User: The target is a putative quinol monooxygenase from Simiduia: MSATRINRFVAKAGQADALKLFLTELIPYITASPGCESCELLQQESQKTEFFIVEKWHDKAAHQASVAGFPKDKIQSAMALLAEAPQGNYYQRC

The starting antibody Fv, numbered sequentially along each chain, is: VH: QVQLVQSGAEVKKPGSSVKVSCKASGYDDEINYDNWVRQAPGQGLEWMGEIFPDNGETYYNEKFKAKATITADKSTSTAYMELSSLRSEDTAVYYCARDPLLTLSAPFYWGQGTTVTVSS VL: DIQMTQSPSSLSASVGDRVTITCRASQDIQVVLNWYQQKPGKAPKLLIYYATFLKSGVPSRFSGSGSGTDFTFTISSLQPEDIATYFCQQTNYYPYTFGGGTKVEIK

All structures and binding outcomes here are predictions, with no experiments behind them.

What happens with VL tyrosine 49 to phenylalanine plus VL phenylalanine 53 to leucine?

Model: This variant is expected to be a much weaker binder, so the starting design remains the template. Originally, both rings rest on target Ala85, and VL Phe53 also meets target Glu84. The variant cannot be placed reliably on the target, and neither mutation can be blamed alone.

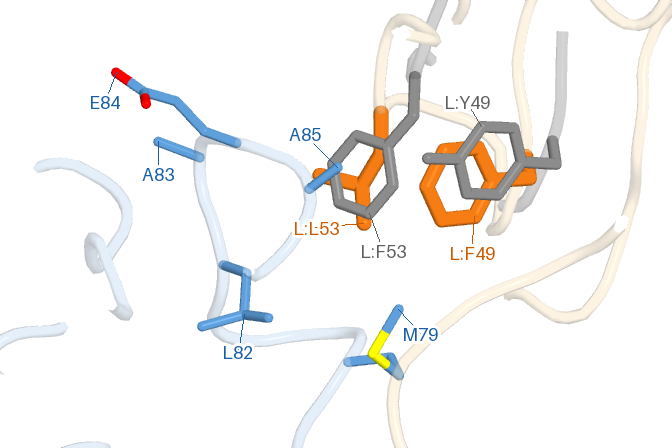
VL tyrosine 49 to phenylalanine and phenylalanine 53 to leucine near target Glu84 and Ala85, with old side chains gray, new ones orange and target residues blue. Throughout, dashed lines are the polar contacts of just the one model drawn; the text follows the consensus of the predictions, so the two can differ.

User: And VH phenylalanine 52 to glutamine?

Model: Affinity is expected to stay about the same, and the template is kept. The ring lies against target Ala68, which glutamine only grazes, suggesting that this packing contributes little.

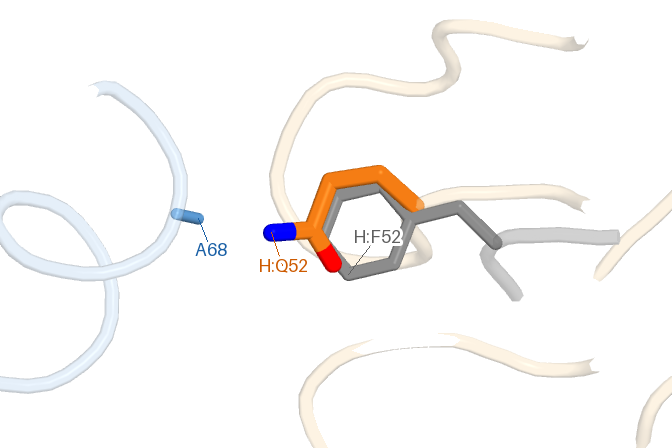
VH phenylalanine 52 to glutamine beside target Ala68.

User: What about VH leucine 104 to glycine with VL tyrosine 96 to phenylalanine?

Model: The pair is expected to enhance affinity, and both enter the template. VH position 104 has no consistent target contact before or after, while removing the VL Tyr96 hydroxyl costs a hydrogen bond to target Lys72. VH Leu102 gains packing against target Tyr90. Glycine may let its loop settle differently, but the two effects cannot be separated.

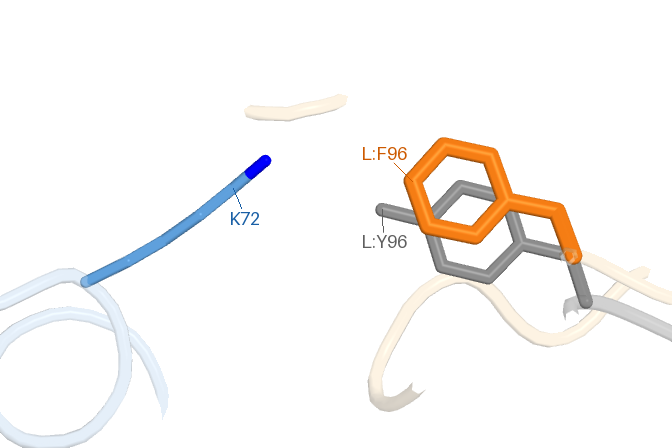
VL tyrosine 96 to phenylalanine beside target Lys72.

User: How does VH leucine 102 to glutamate fare with VL glutamine 30 to serine?

Model: The combination is computed to be neutral and is not adopted. VH Leu102 touches target His63, Val67 and Tyr90; glutamate keeps the valine contact and forms a salt bridge with target Arg5. VL Ser30 gives up packing on target Ser77 and just brushes target Ala80. Gains and losses may cancel.

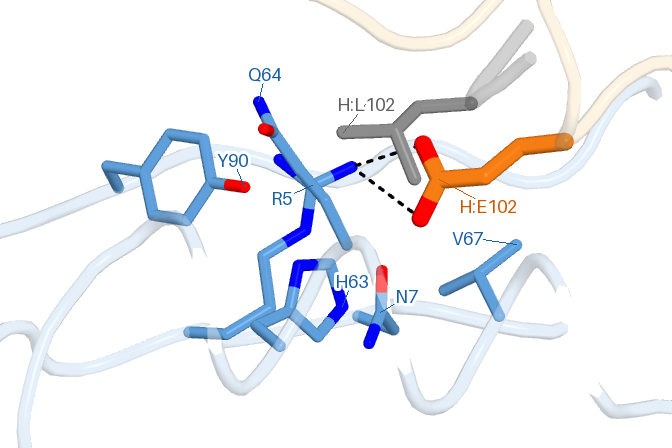
VH leucine 102 to glutamate among target Arg5, His63, Val67 and Tyr90.

User: What does VL asparagine 92 to arginine do?

Model: It is computed to be favorable and joins the template. Asparagine hardly reaches target Gln76, whereas the longer arginine lies against target Asp73. Its positive charge plausibly suits that acidic neighbor, although no salt bridge is predicted.

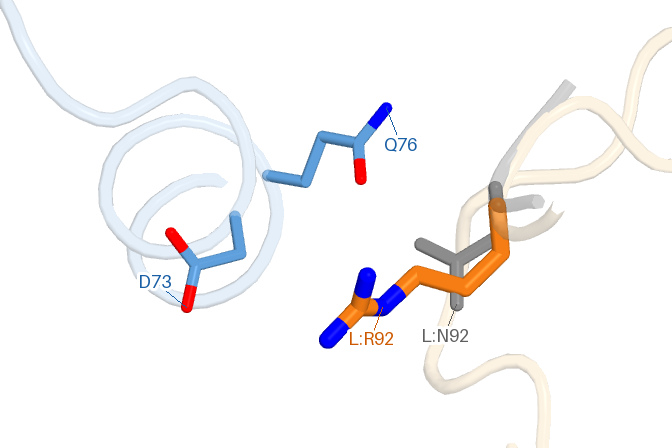
VL asparagine 92 to arginine near target Asp73 and Gln76.

User: And VH glutamate 50 to lysine?

Model: This is expected to reduce affinity sharply, so glutamate stays. It sits just within reach of target Lys72, and the mutation brings two positive charges together, making repulsion a likely cause. VH Ser105 also loses its hydrogen bond to target Gln76.

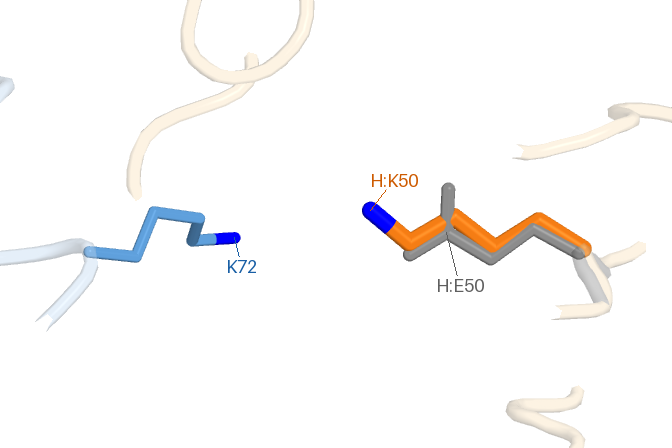
VH glutamate 50 to lysine beside target Lys72.

User: What about VH serine 105 to histidine?

Model: It is computed to be highly unfavorable and is dropped. Serine hydrogen-bonds to target Gln76, while histidine merely skims target Lys72. The backbone hydrogen bond between VL Thr91 and target Gln76 also disappears. Despite new packing elsewhere, the bulkier ring seems to disturb the fit around this helix.

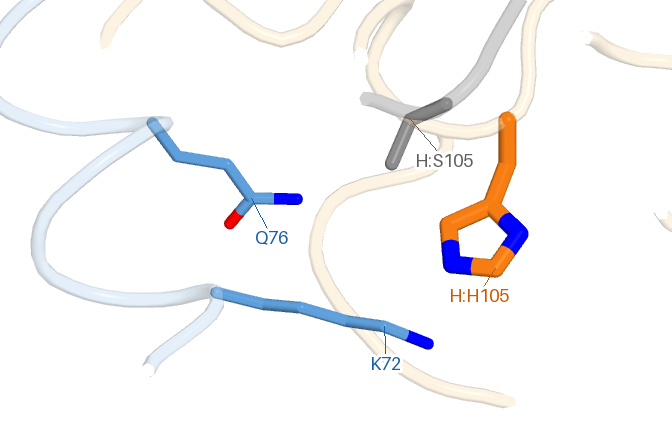
VH serine 105 to histidine near target Lys72 and Gln76.

User: How does VH glutamate 57 to lysine fare?

Model: Affinity is expected to be essentially unchanged, and the template stands. Neither residue makes a lasting target contact, probably explaining why charge reversal is tolerated here.

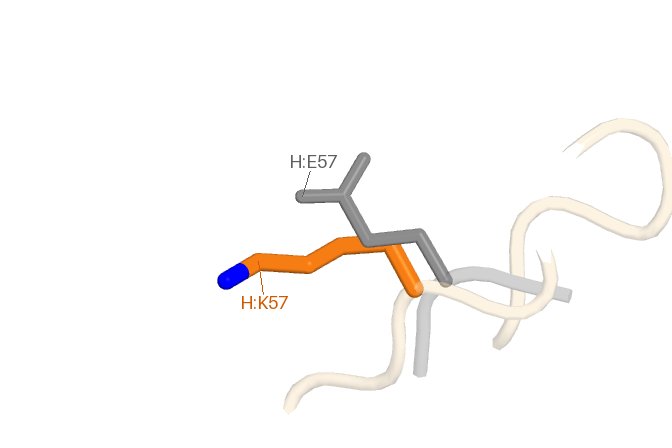
VH glutamate 57 to lysine, with no target residue close enough to draw.

User: What follows from VH glycine 104 to tyrosine plus VL phenylalanine 53 to histidine?

Model: The variant is expected to be a far weaker binder and is set aside. In the current template, VH Gly104 makes a backbone hydrogen bond to target Gln76, and VL Phe53 covers target Met79, Glu84 and Ala85. No dependable binding arrangement emerges for the variant. Loop crowding or the more polar histidine ring could be responsible.

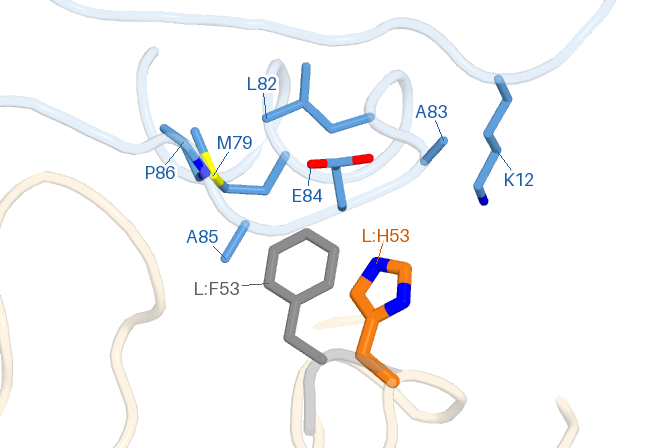
VL phenylalanine 53 to histidine near target Met79, Glu84 and Ala85.

User: And VH phenylalanine 52 to tyrosine?

Model: It is computed to be neutral, so phenylalanine remains. Either ring rests on target Ala68. A salt bridge appears between VH Glu50 and target Lys72 without an evident overall benefit.

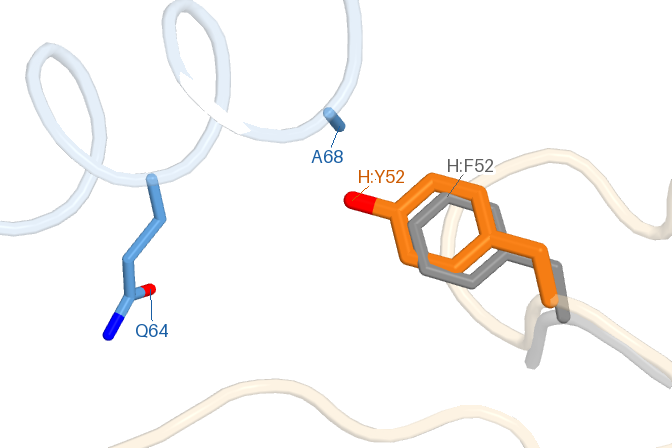
VH phenylalanine 52 to tyrosine near target Gln64 and Ala68.

User: What about VL valine 32 to tyrosine with VL phenylalanine 53 to asparagine?

Model: Together they are expected to reduce affinity greatly, and neither is kept. In the template, VL Val32 sits against target Gln76, and VL Phe53 against target Met79, Glu84 and Ala85. The variant's placement is too uncertain to assign contacts. Added bulk at one position or the missing ring at the other might explain it.

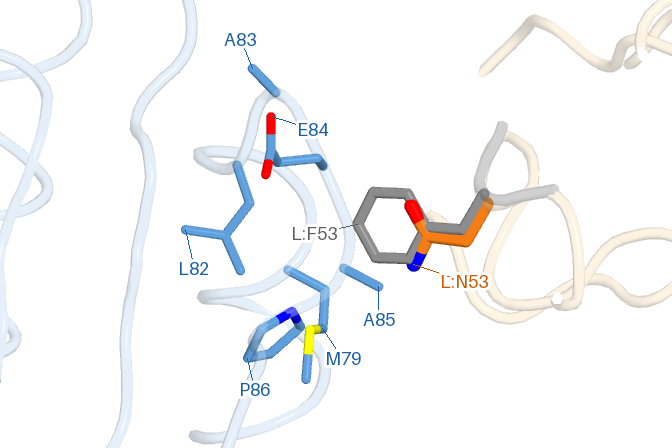
VL phenylalanine 53 to asparagine, overlaid on the template's pose near target Met79, Glu84 and Ala85.

User: What does VL valine 32 to glutamine do?

Model: This variant is expected to be a comparable binder, leaving the template as it is. Glutamine touches target Gln76 more lightly than valine, and the VH Ser105 hydrogen bond to that residue is among the losses. New packing by VH Ile31 and VH Tyr33 may compensate.

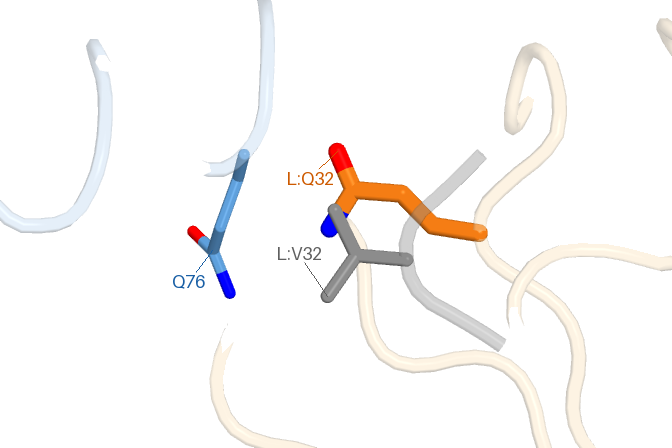
VL valine 32 to glutamine beside target Gln76.

User: And VH aspartate 54 to tyrosine?

Model: The variant is expected to be a stronger binder and becomes the template. Aspartate has no stable target contact, while tyrosine lies across target Ala65 and Ala68. These small side chains, about a helical turn apart, plausibly offer a flat nonpolar surface for the ring. The gain comes despite losing the hydrogen bond from VH Ser105 to target Gln76.

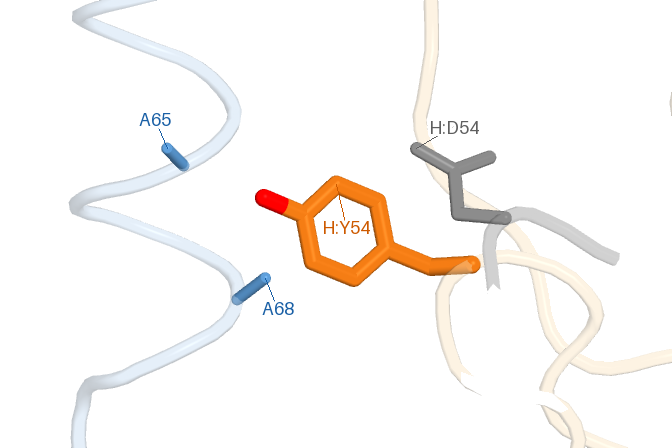
VH aspartate 54 to tyrosine near target Ala65 and Ala68.

User: How does VH glutamate 30 to glycine fare?

Model: It is computed to make little difference and is not retained. Glutamate only brushes target Gln64, and glycine has no regular contact. Neighboring VH Asp29 loses its salt bridge to target Lys60, suggesting that this pairing is dispensable.

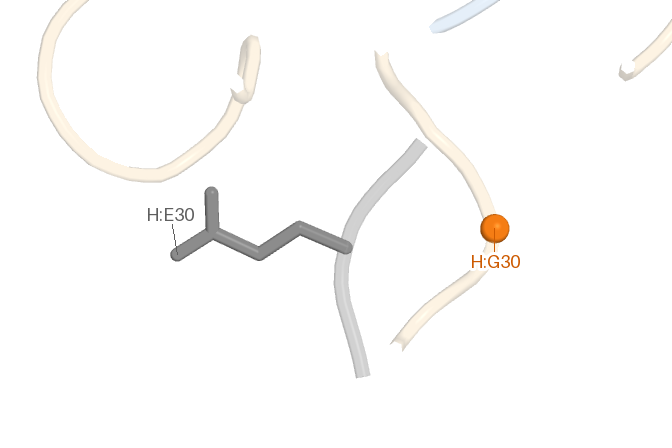
VH glutamate 30 to glycine, with the old binder overlaid on the new pose and no target residue close enough to draw.

User: What about VH isoleucine 31 to valine?

Model: Affinity is expected to hold level, and isoleucine stays. Both meet target Gln64, and valine also touches target Ala68. Either branched hydrophobic side chain appears to fit.

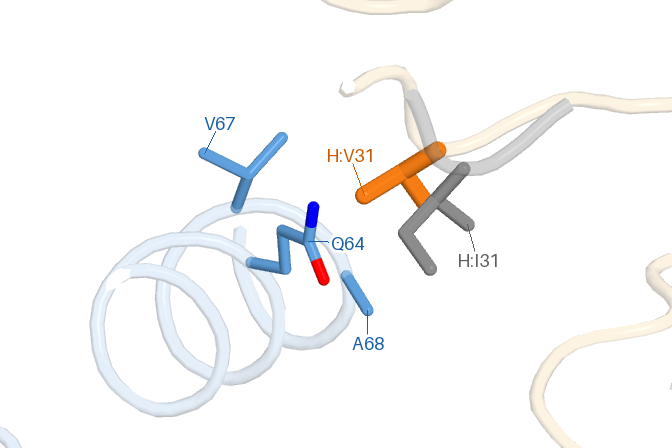
VH isoleucine 31 to valine near target Gln64, Val67 and Ala68.

User: And VL arginine 92 to threonine?

Model: This is computed to be strongly unfavorable, so arginine is kept. In this template it lightly touches target Asp73 and Gln76; threonine grazes only the latter. VL Gln30 also loses its hydrogen bond and packing with target Ser77, and VL Val31 leaves target Met79. Arginine's slight contacts do not explain so large an effect, though its charge and reach may help position VL.

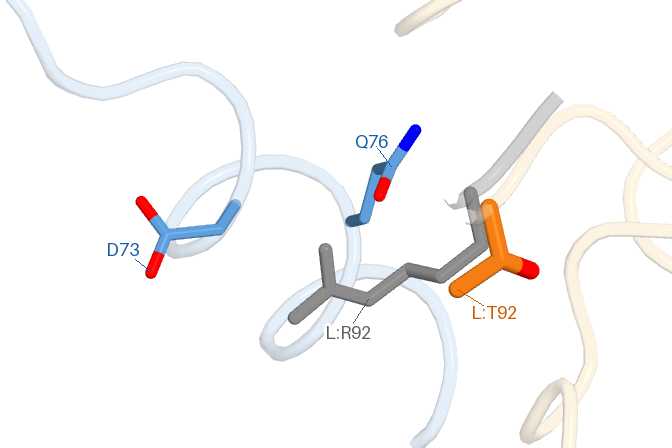
VL arginine 92 to threonine near target Asp73 and Gln76.

User: What happens with VH tyrosine 54 to leucine plus VH glycine 104 to glutamine?

Model: The variant is expected to be a similar binder and is not adopted. Leucine trades the ring's packing on target Ala65 and Ala68 for a faint touch of the latter. Glutamine settles against target Ile75, whereas glycine only skims target Lys72 and Gln76. One mutation may offset the other.

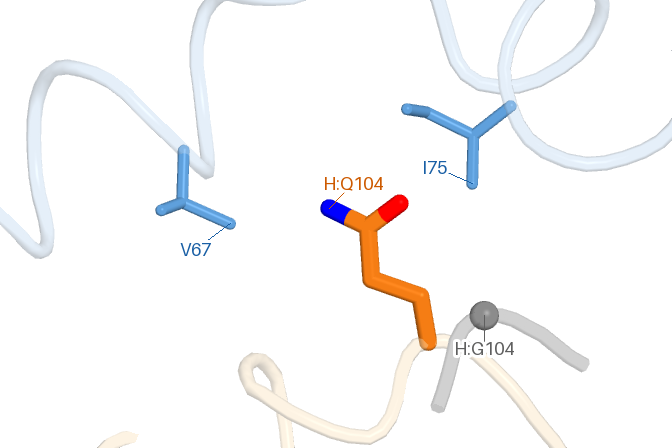
VH glycine 104 to glutamine near target Val67 and Ile75.

User: Which design is best overall, and what does this target want from a binder?

Model: The best predicted design is: VH: QVQLVQSGAEVKKPGSSVKVSCKASGYDDEINYDNWVRQAPGQGLEWMGEIFPYNGETYYNEKFKAKATITADKSTSTAYMELSSLRSEDTAVYYCARDPLLTGSAPFYWGQGTTVTVSS VL: DIQMTQSPSSLSASVGDRVTITCRASQDIQVVLNWYQQKPGKAPKLLIYYATFLKSGVPSRFSGSGSGTDFTFTISSLQPEDIATYFCQQTRYYPFTFGGGTKVEIK

It carries VH aspartate 54 to tyrosine, VH leucine 104 to glycine, VL asparagine 92 to arginine and VL tyrosine 96 to phenylalanine. It is expected to be a much stronger binder than the start, and its interface is modelled with confidence.

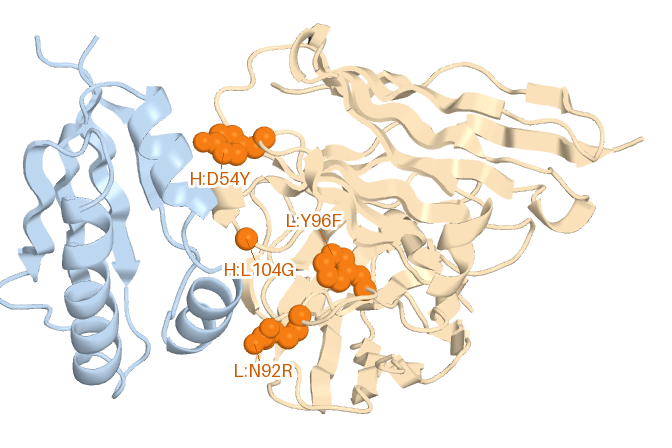
The whole final complex, with the target pale blue, the binder pale orange and side chains that differ from the start as orange spheres.

The predictions favor nonpolar coverage of the target helix from Gln64 to Ala68, supplied by VH Ile31, Phe52, Tyr54, Leu101 and Leu102. A ring is preferred over aspartate at VH 54, while VH 31 and 52 tolerate substitution. Along target Gln76 to Ala80, VL Val31, Val32 and Tyr50 provide packing, with hydrogen bonds from VL Gln30 and Thr91.

They also favor complementary charges, with VL Arg92 near target Asp73 and VH Glu50 near target Lys72, and a small serine at VH 105. VH Gly104 and VL Phe96 are supported only as a pair.

The predictions argue against lysine at VH 50, histidine at VH 105 and threonine at VL 92. Keeping VL Phe53 against the target's Glu84 and Ala85 loop also looks prudent: every variant replacing it is expected to be a far weaker binder, although each carries a second mutation.